Nanobody replacements against ribosomal protein eS24

The nanobody covers a surface formed by an early loop of the target and a stretch of helices and loops near its C-terminus, where hydrophobic side chains lie beside acidic residues and exposed backbone. The target is small ribosomal subunit protein eS24 from an unclassified Candidatus Bathyarchaeota. Every structure and outcome here is predicted by computation, not measured.

Target sequence: MELKHVTYRYNPLLERKEVYFEIDHSDVGSTPKRAEVRKLLAEHFGVEVGKVIVRKIETTTGTMVTRGEAHIYDSVEMAMFVEPDYILKRNQVITEEGEKAEEASEG

Starting nanobody: EVQLVESGGGLVQPGRSLTLSCAASGFTDIIDGMGWYRQAPGKQRELVAAIRGARILLADSVKGRFTISRDNAKNSIYLQMNSLRPEDTALYYCAARVDSPRVELYWGQGTQVTVSS

Structure prediction before any mutation:
Amino acid sequence: MELKHVTYRYNPLLERKEVYFEIDHSDVGSTPKRAEVRKLLAEHFGVEVGKVIVRKIETTTGTMVTRGEAHIYDSVEMAMFVEPDYILKRNQVITEEGEKAEEASEG
Amino acid sequence: EVQLVESGGGLVQPGRSLTLSCAASGFTDIIDGMGWYRQAPGKQRELVAAIRGARILLADSVKGRFTISRDNAKNSIYLQMNSLRPEDTALYYCAARVDSPRVELYWGQGTQVTVSS
Repeated sequence: MELKHVTYRYNPLLERKEVYFEIDHSDVGSTPKRAEVRKLLAEHFGVEVGKVIVRKIETTTGTMVTRGEAHIYDSVEMAMFVEPDYILKRNQVITEEGEKAEEASEG
Repeated sequence: EVQLVESGGGLVQPGRSLTLSCAASGFTDIIDGMGWYRQAPGKQRELVAAIRGARILLADSVKGRFTISRDNAKNSIYLQMNSLRPEDTALYYCAARVDSPRVELYWGQGTQVTVSS
């Protein structure tokens, strides 16, 4: 799968990049998982995956293109202050208890 | 009406201390985080310290010198500023985060802190 059409604006007040992107996943055929999207964005921007918060991903039915929005924070701590807890949990930034999560290995 | 009221700013000599206070009122939604930002002339507003639940954030520039605390009964936060430096001179804003699907920050009017000989 490959990132396409990546654009962003920097929000200095919230210390984050507000990113819009597309993913062509015709090589794998299935909708990308959130963790895979986080990794692709982290590699593209040269940042730690823990700073990447995927907000929204949406695949048009019958296509191999996913569109999405992400926030990439200057620090994990800023993400933990700003983002809703359910978003932090879905991105595995915090545990169900609300504690900072250890970064999981992807196989 | 939603209000964040800062107090405690002033003129102090380097090496001295100040305590800032921020009281929140008029919120109908749950406030789940509060913090302090500052803006020096000609610079962007930056995060200084924040509390959200058990999570505490401190900017690297103030670690070891500033402490943030919260009084939930009064919907208030405090910023203890020790060992103040001229570079801490700024307009200090209180911010509140409301628990919602969309991130919303509410801002106070600011309180001036000036550190000068």

Numbering runs sequentially along each chain and follows no antibody scheme. Residues belong to the nanobody unless marked as the target's. Each variant is made from and compared with the reference, the best design so far, initially the starting nanobody.

1. How does R52L in CDR2 fare? Prediction: It ranks lower than the reference. R52 hydrogen-bonds to the backbone of target M80, F81 and E83, rests against target F81 and forms a salt bridge with target D85. Leucine's side chain cannot make those polar contacts, which may be why the variant has no reliable modelled placement.

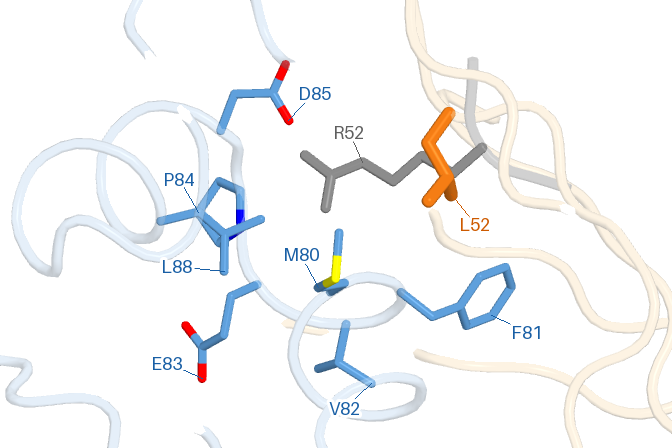
R52L, with the old side chain in gray, the new in orange, and target residues including M80, F81, E83 and D85 in blue. Dashes in these pictures mark polar contacts in a single prediction; the description keeps to bonds found in a majority of the models.

2. What does R97Y in CDR3 do? Prediction: It ranks about level with the reference, which stays. R97 hydrogen-bonds to the backbone of target F81, V82 and E83 and lies against target F81 and V82. Tyrosine gives up those bonds and contacts target L14 and F81. Meanwhile Y37 gains a bond to the backbone of target L13 and L57 meets target M78, perhaps offsetting the loss.

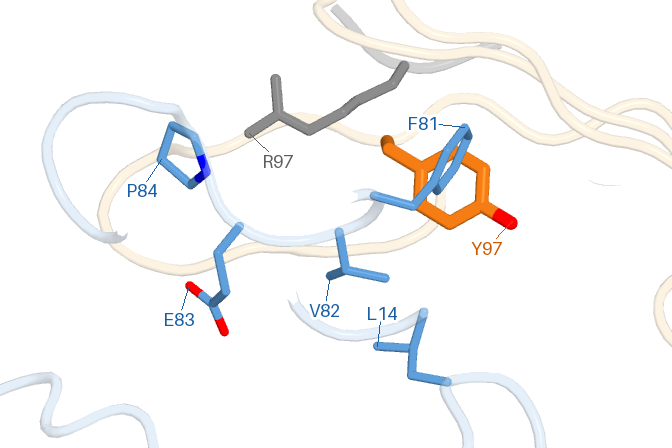
R97Y beside target L14 and F81 to P84.

3. What about R97M? Prediction: The ranking hardly moves, and R97 stays. Methionine keeps only the packing against target F81, and nanobody R55 loses its bond to the backbone of target M80. New contacts may compensate: Y37 with the backbone of target L13, L57 with target M78, and D99 with target P84.

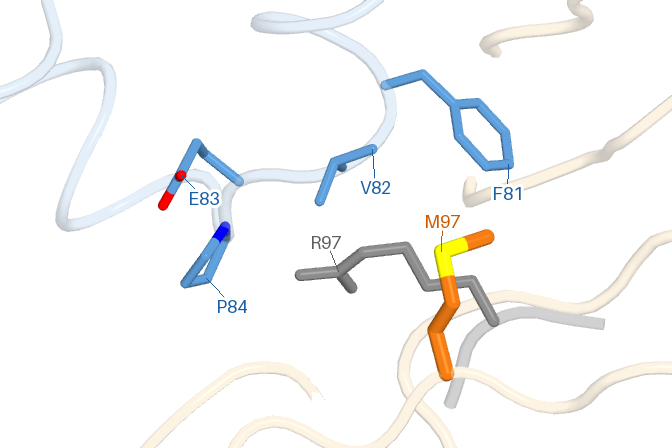
R97M with target F81 to P84.

4. Where does R52N rank? Prediction: About even with the reference, so it is not carried forward. Asparagine retains the hydrogen bond to the backbone of target M80 but none of arginine's other contacts, while the V103 backbone gains a bond to target R16. A small amide apparently suffices here, even without the salt bridge.

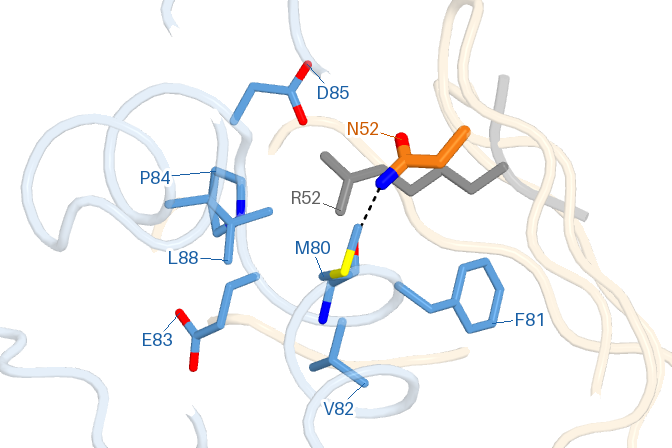
R52N among target M80 to D85 and L88.

5. How does R97D compare? Prediction: The variant scores below the reference. Its position on the target is uncertain. Aspartate cannot donate arginine's hydrogen bonds, and its negative charge probably suits neither the target's backbone carbonyls nor nearby target E83.

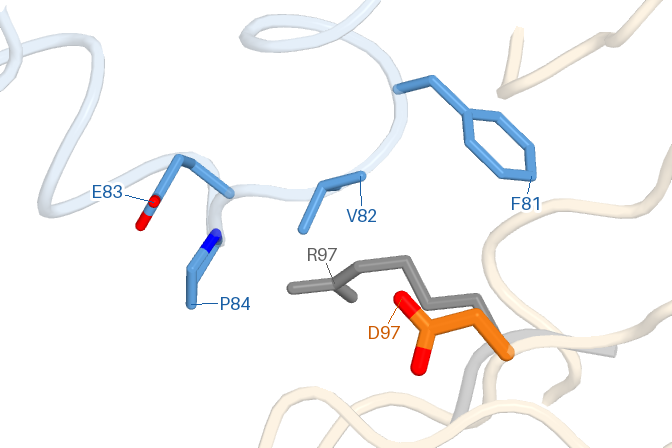
R97D next to target F81 to P84.

6. What follows from P101W in CDR3? Prediction: The rank is much the same, and the reference stands. Proline only grazes target R55, P84 and Y86. Tryptophan lies against target R55 and Y86, and its backbone bonds to that arginine. R97, however, loses its bond to the backbone of target F81, so gains and losses may cancel.

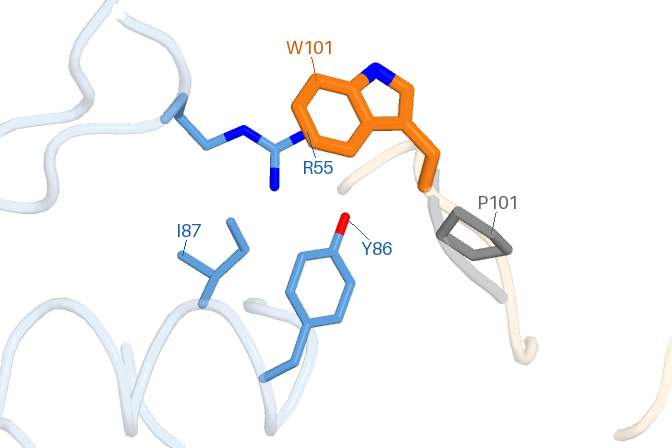
P101W with target R55, Y86 and I87.

7. How does R52Y rank? Prediction: Lower than the reference. No dependable arrangement of the complex emerges. Despite its hydroxyl, tyrosine is probably too rigid and bulky to reach the target backbone as arginine or asparagine does.

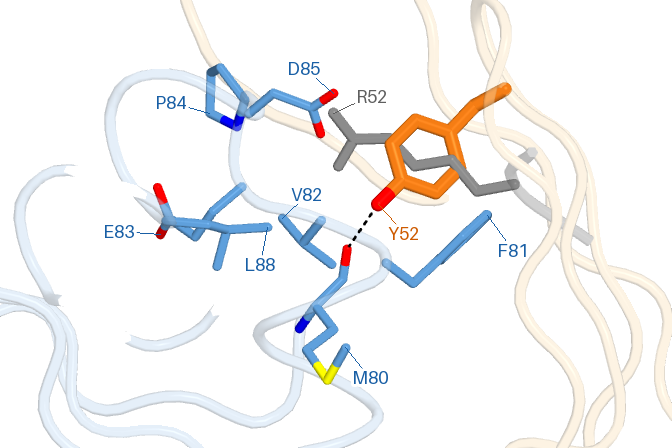
R52Y beside target M80 to D85 and L88.

8. What is the effect of L57W in CDR2? Prediction: The variant roughly ties with the reference and is not kept. Leucine contacts target E77 and F81, and tryptophan adds target M80. R97 loses its bond to the backbone of target F81, so the larger side chain seems to fit without a net benefit.

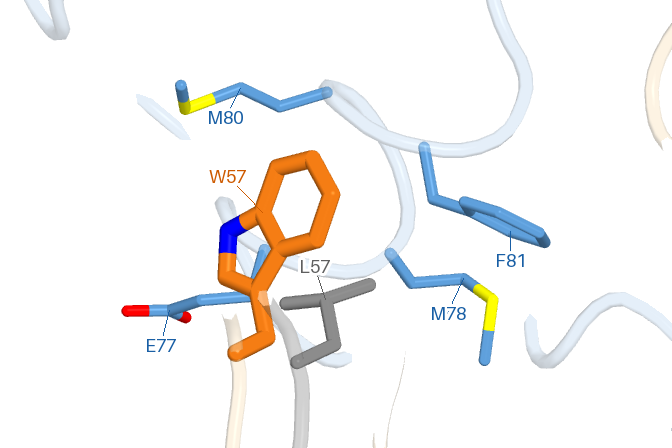
L57W with target E77, M78, M80 and F81.

9. What happens with R52G? Prediction: It scores below the reference. The nanobody cannot be placed with confidence. Glycine removes the side chain that bonds to the target backbone, and with the other replacements here this suggests a need for a well-positioned hydrogen-bond donor.

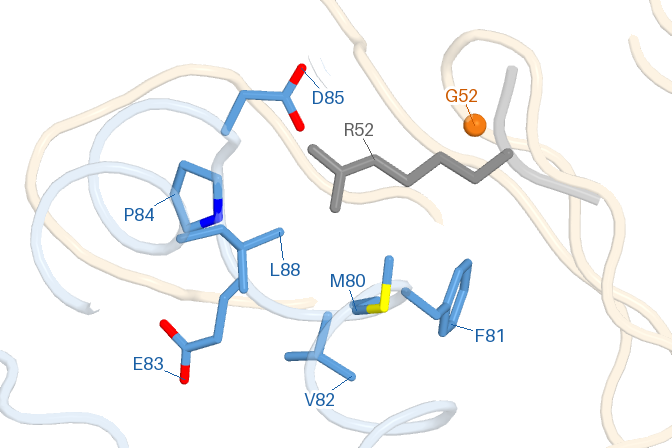
R52G amid target M80 to D85 and L88.

10. How does D99E in CDR3 fare? Prediction: It ranks far higher and becomes the reference. Aspartate has no consistent target contact, whereas glutamate, with the same charge and one more methylene, reaches target P84. Y37 gains a bond to the backbone of target L13, L57 trades target F81 for target M78, and R97 and V103 stop packing against target V82. The extra reach may help, but similar gains accompany R97M without lifting its rank, so the contacts do not fully explain so large an effect.

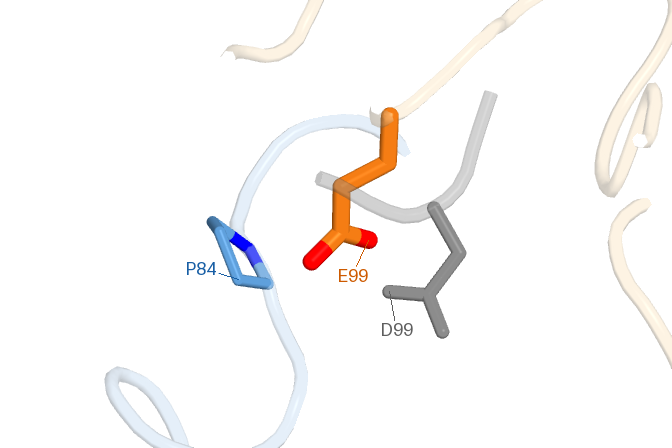
D99E beside target P84.

11. What does R102Y in CDR3 do? Prediction: This variant scores far below the new reference. Arginine makes no lasting target contact, and tyrosine only brushes target R55. Yet R97 loses its packing against target F81 and its bond to the backbone of target E83, suggesting an indirect effect through the shape of CDR3.

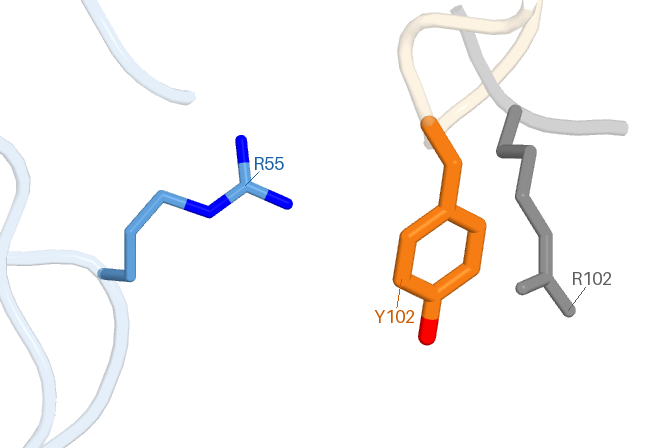
R102Y near target R55.

12. Where does D29F in CDR1 rank? Prediction: Higher, and it joins D99E in the reference. Neither side chain holds a steady contact with the target, but R97 and V103 regain their packing against target V82. An influence on the neighbouring loops is possible, though no direct contact explains the gain.

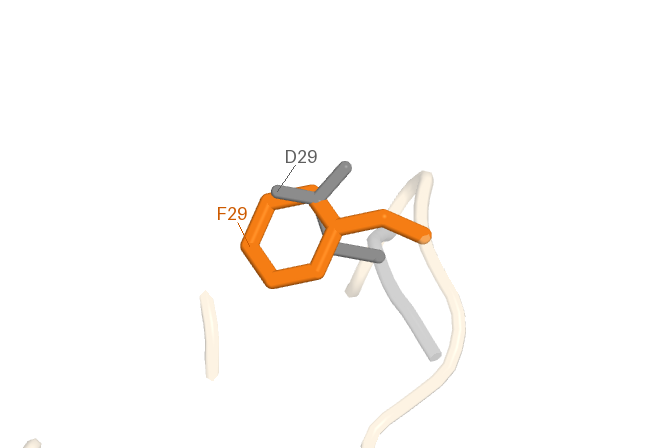
D29F, with no target residue close enough to draw.

13. How does I51M in CDR2 compare? Prediction: The ranking is essentially unchanged, and I51 stays. Both hydrophobic residues only skim target F81 and no other contact changes, which suggests a small role at the interface.

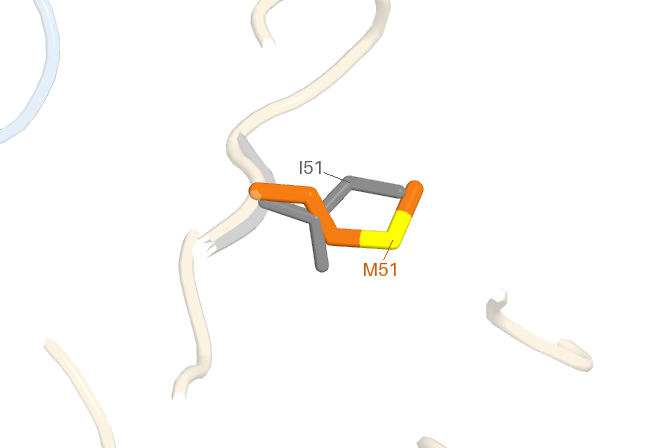
I51M, with no target residue near enough to show.

14. What comes of G33W in CDR1? Prediction: It ranks far lower than the reference. Glycine scarcely meets target F81, while tryptophan presses against target L14 and F81. L57 also regains target F81, and E104 forms a salt bridge with target R16. However, R52 loses its bond to the backbone of target M80, nanobody R55 loses its packing against target M80 and its bond to the backbone of target G98, and R97 comes near the like charge of target R55. The added bulk appears to disturb more valuable contacts than it creates.

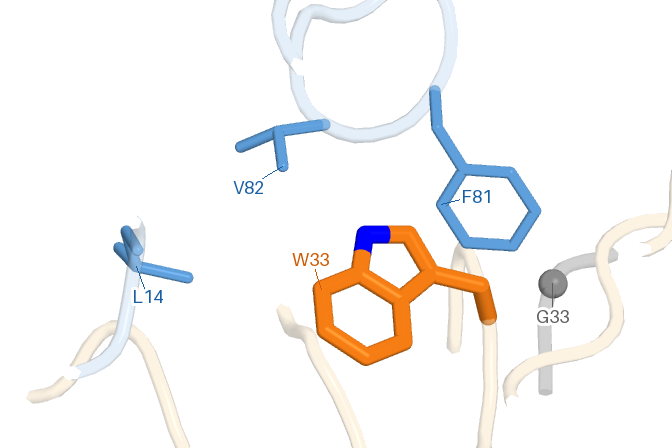
G33W with target L14, F81 and V82.

15. What is the effect of R97W? Prediction: The variant scores far below the reference. Tryptophan contacts target F81 but loses arginine's backbone bonds and its contact with target V82. The nanobody shifts, bringing L57 onto target F81 and L105 onto target L13, while nanobody R52 and R55 lose the same contacts as with G33W. Tyrosine and methionine are tolerated, albeit on an earlier reference, so the indole's size is a likelier cause than the lost charge.

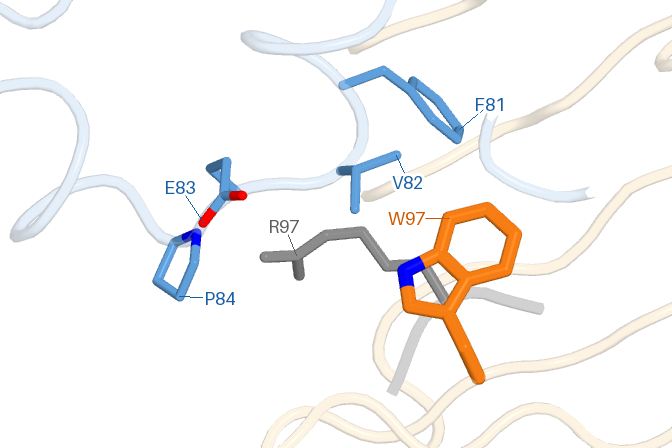
R97W alongside target F81 to P84.

16. How does S100I in CDR3 fare? Prediction: It ranks about the same, leaving the reference in place. Neither residue engages the target steadily, and R97 loses its packing against target V82 at no evident cost.

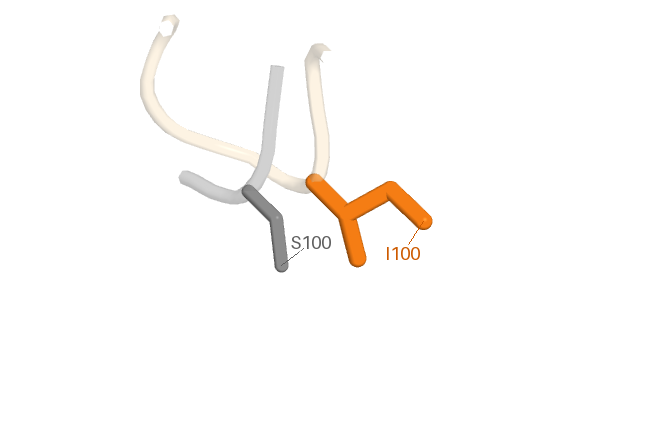
S100I, with no target residue within drawing distance.

17. What does G33D do? Prediction: It ranks far lower. The modelled complex is too uncertain to read contacts from. Aspartate would put a charge near hydrophobic target F81, and since tryptophan also fares badly, there may be little room for a side chain here.

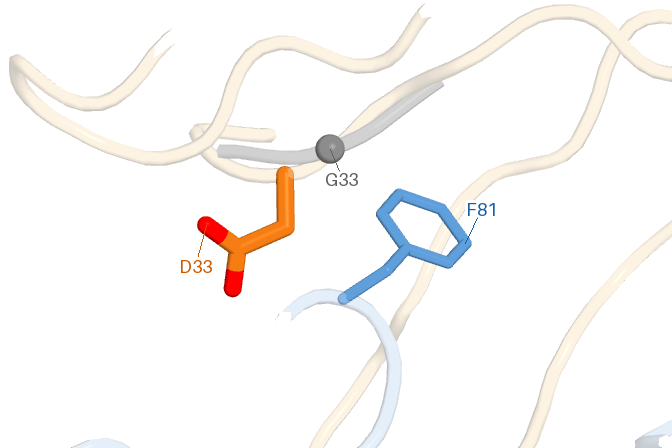
G33D near target F81.

The best design overall carries D29F/D99E. It ranks far higher than the starting nanobody, and its interface is predicted with confidence.

Final nanobody: EVQLVESGGGLVQPGRSLTLSCAASGFTFIIDGMGWYRQAPGKQRELVAAIRGARILLADSVKGRFTISRDNAKNSIYLQMNSLRPEDTALYYCAARVESPRVELYWGQGTQVTVSS

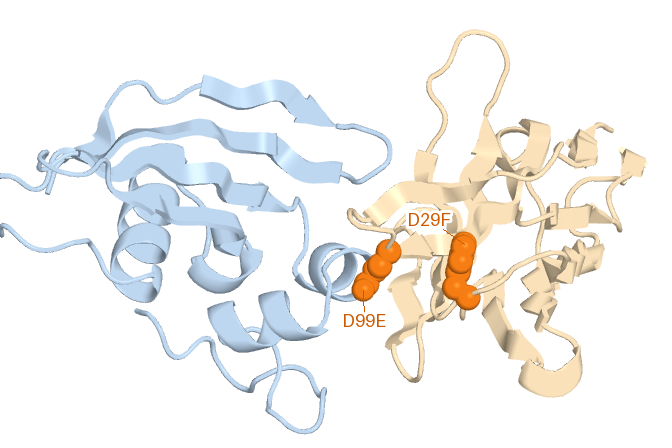
The whole final complex, with the target in pale blue, the nanobody in pale orange and the D29F/D99E side chains as orange spheres.

The predictions favor a binder that offers hydrogen-bond donors to the target backbone from M80 to E83. Nanobody R52, R55 and R97 supply them, and the first two also pair with target D85. Asparagine is tolerated at position 52, as are tyrosine and methionine at 97, but none improves on arginine. Largely hydrophobic packing surrounds these bonds: Y37, R45 and W107 against target L13, L105 against target L14, L47 and L57 against target M78, A50 against target F81, and V103 against target V82 and P84.

The predictions also favor glutamate over aspartate at position 99, beside target P84, along with phenylalanine at 29 and arginine at 102, although those two make no steady target contact. Glycine is preferred at 33. They disfavor leucine, tyrosine or glycine at 52, aspartate or tryptophan at 33 or 97, and tyrosine at 102. Extra hydrophobic bulk at 57, 100 or 101 brings no predicted advantage.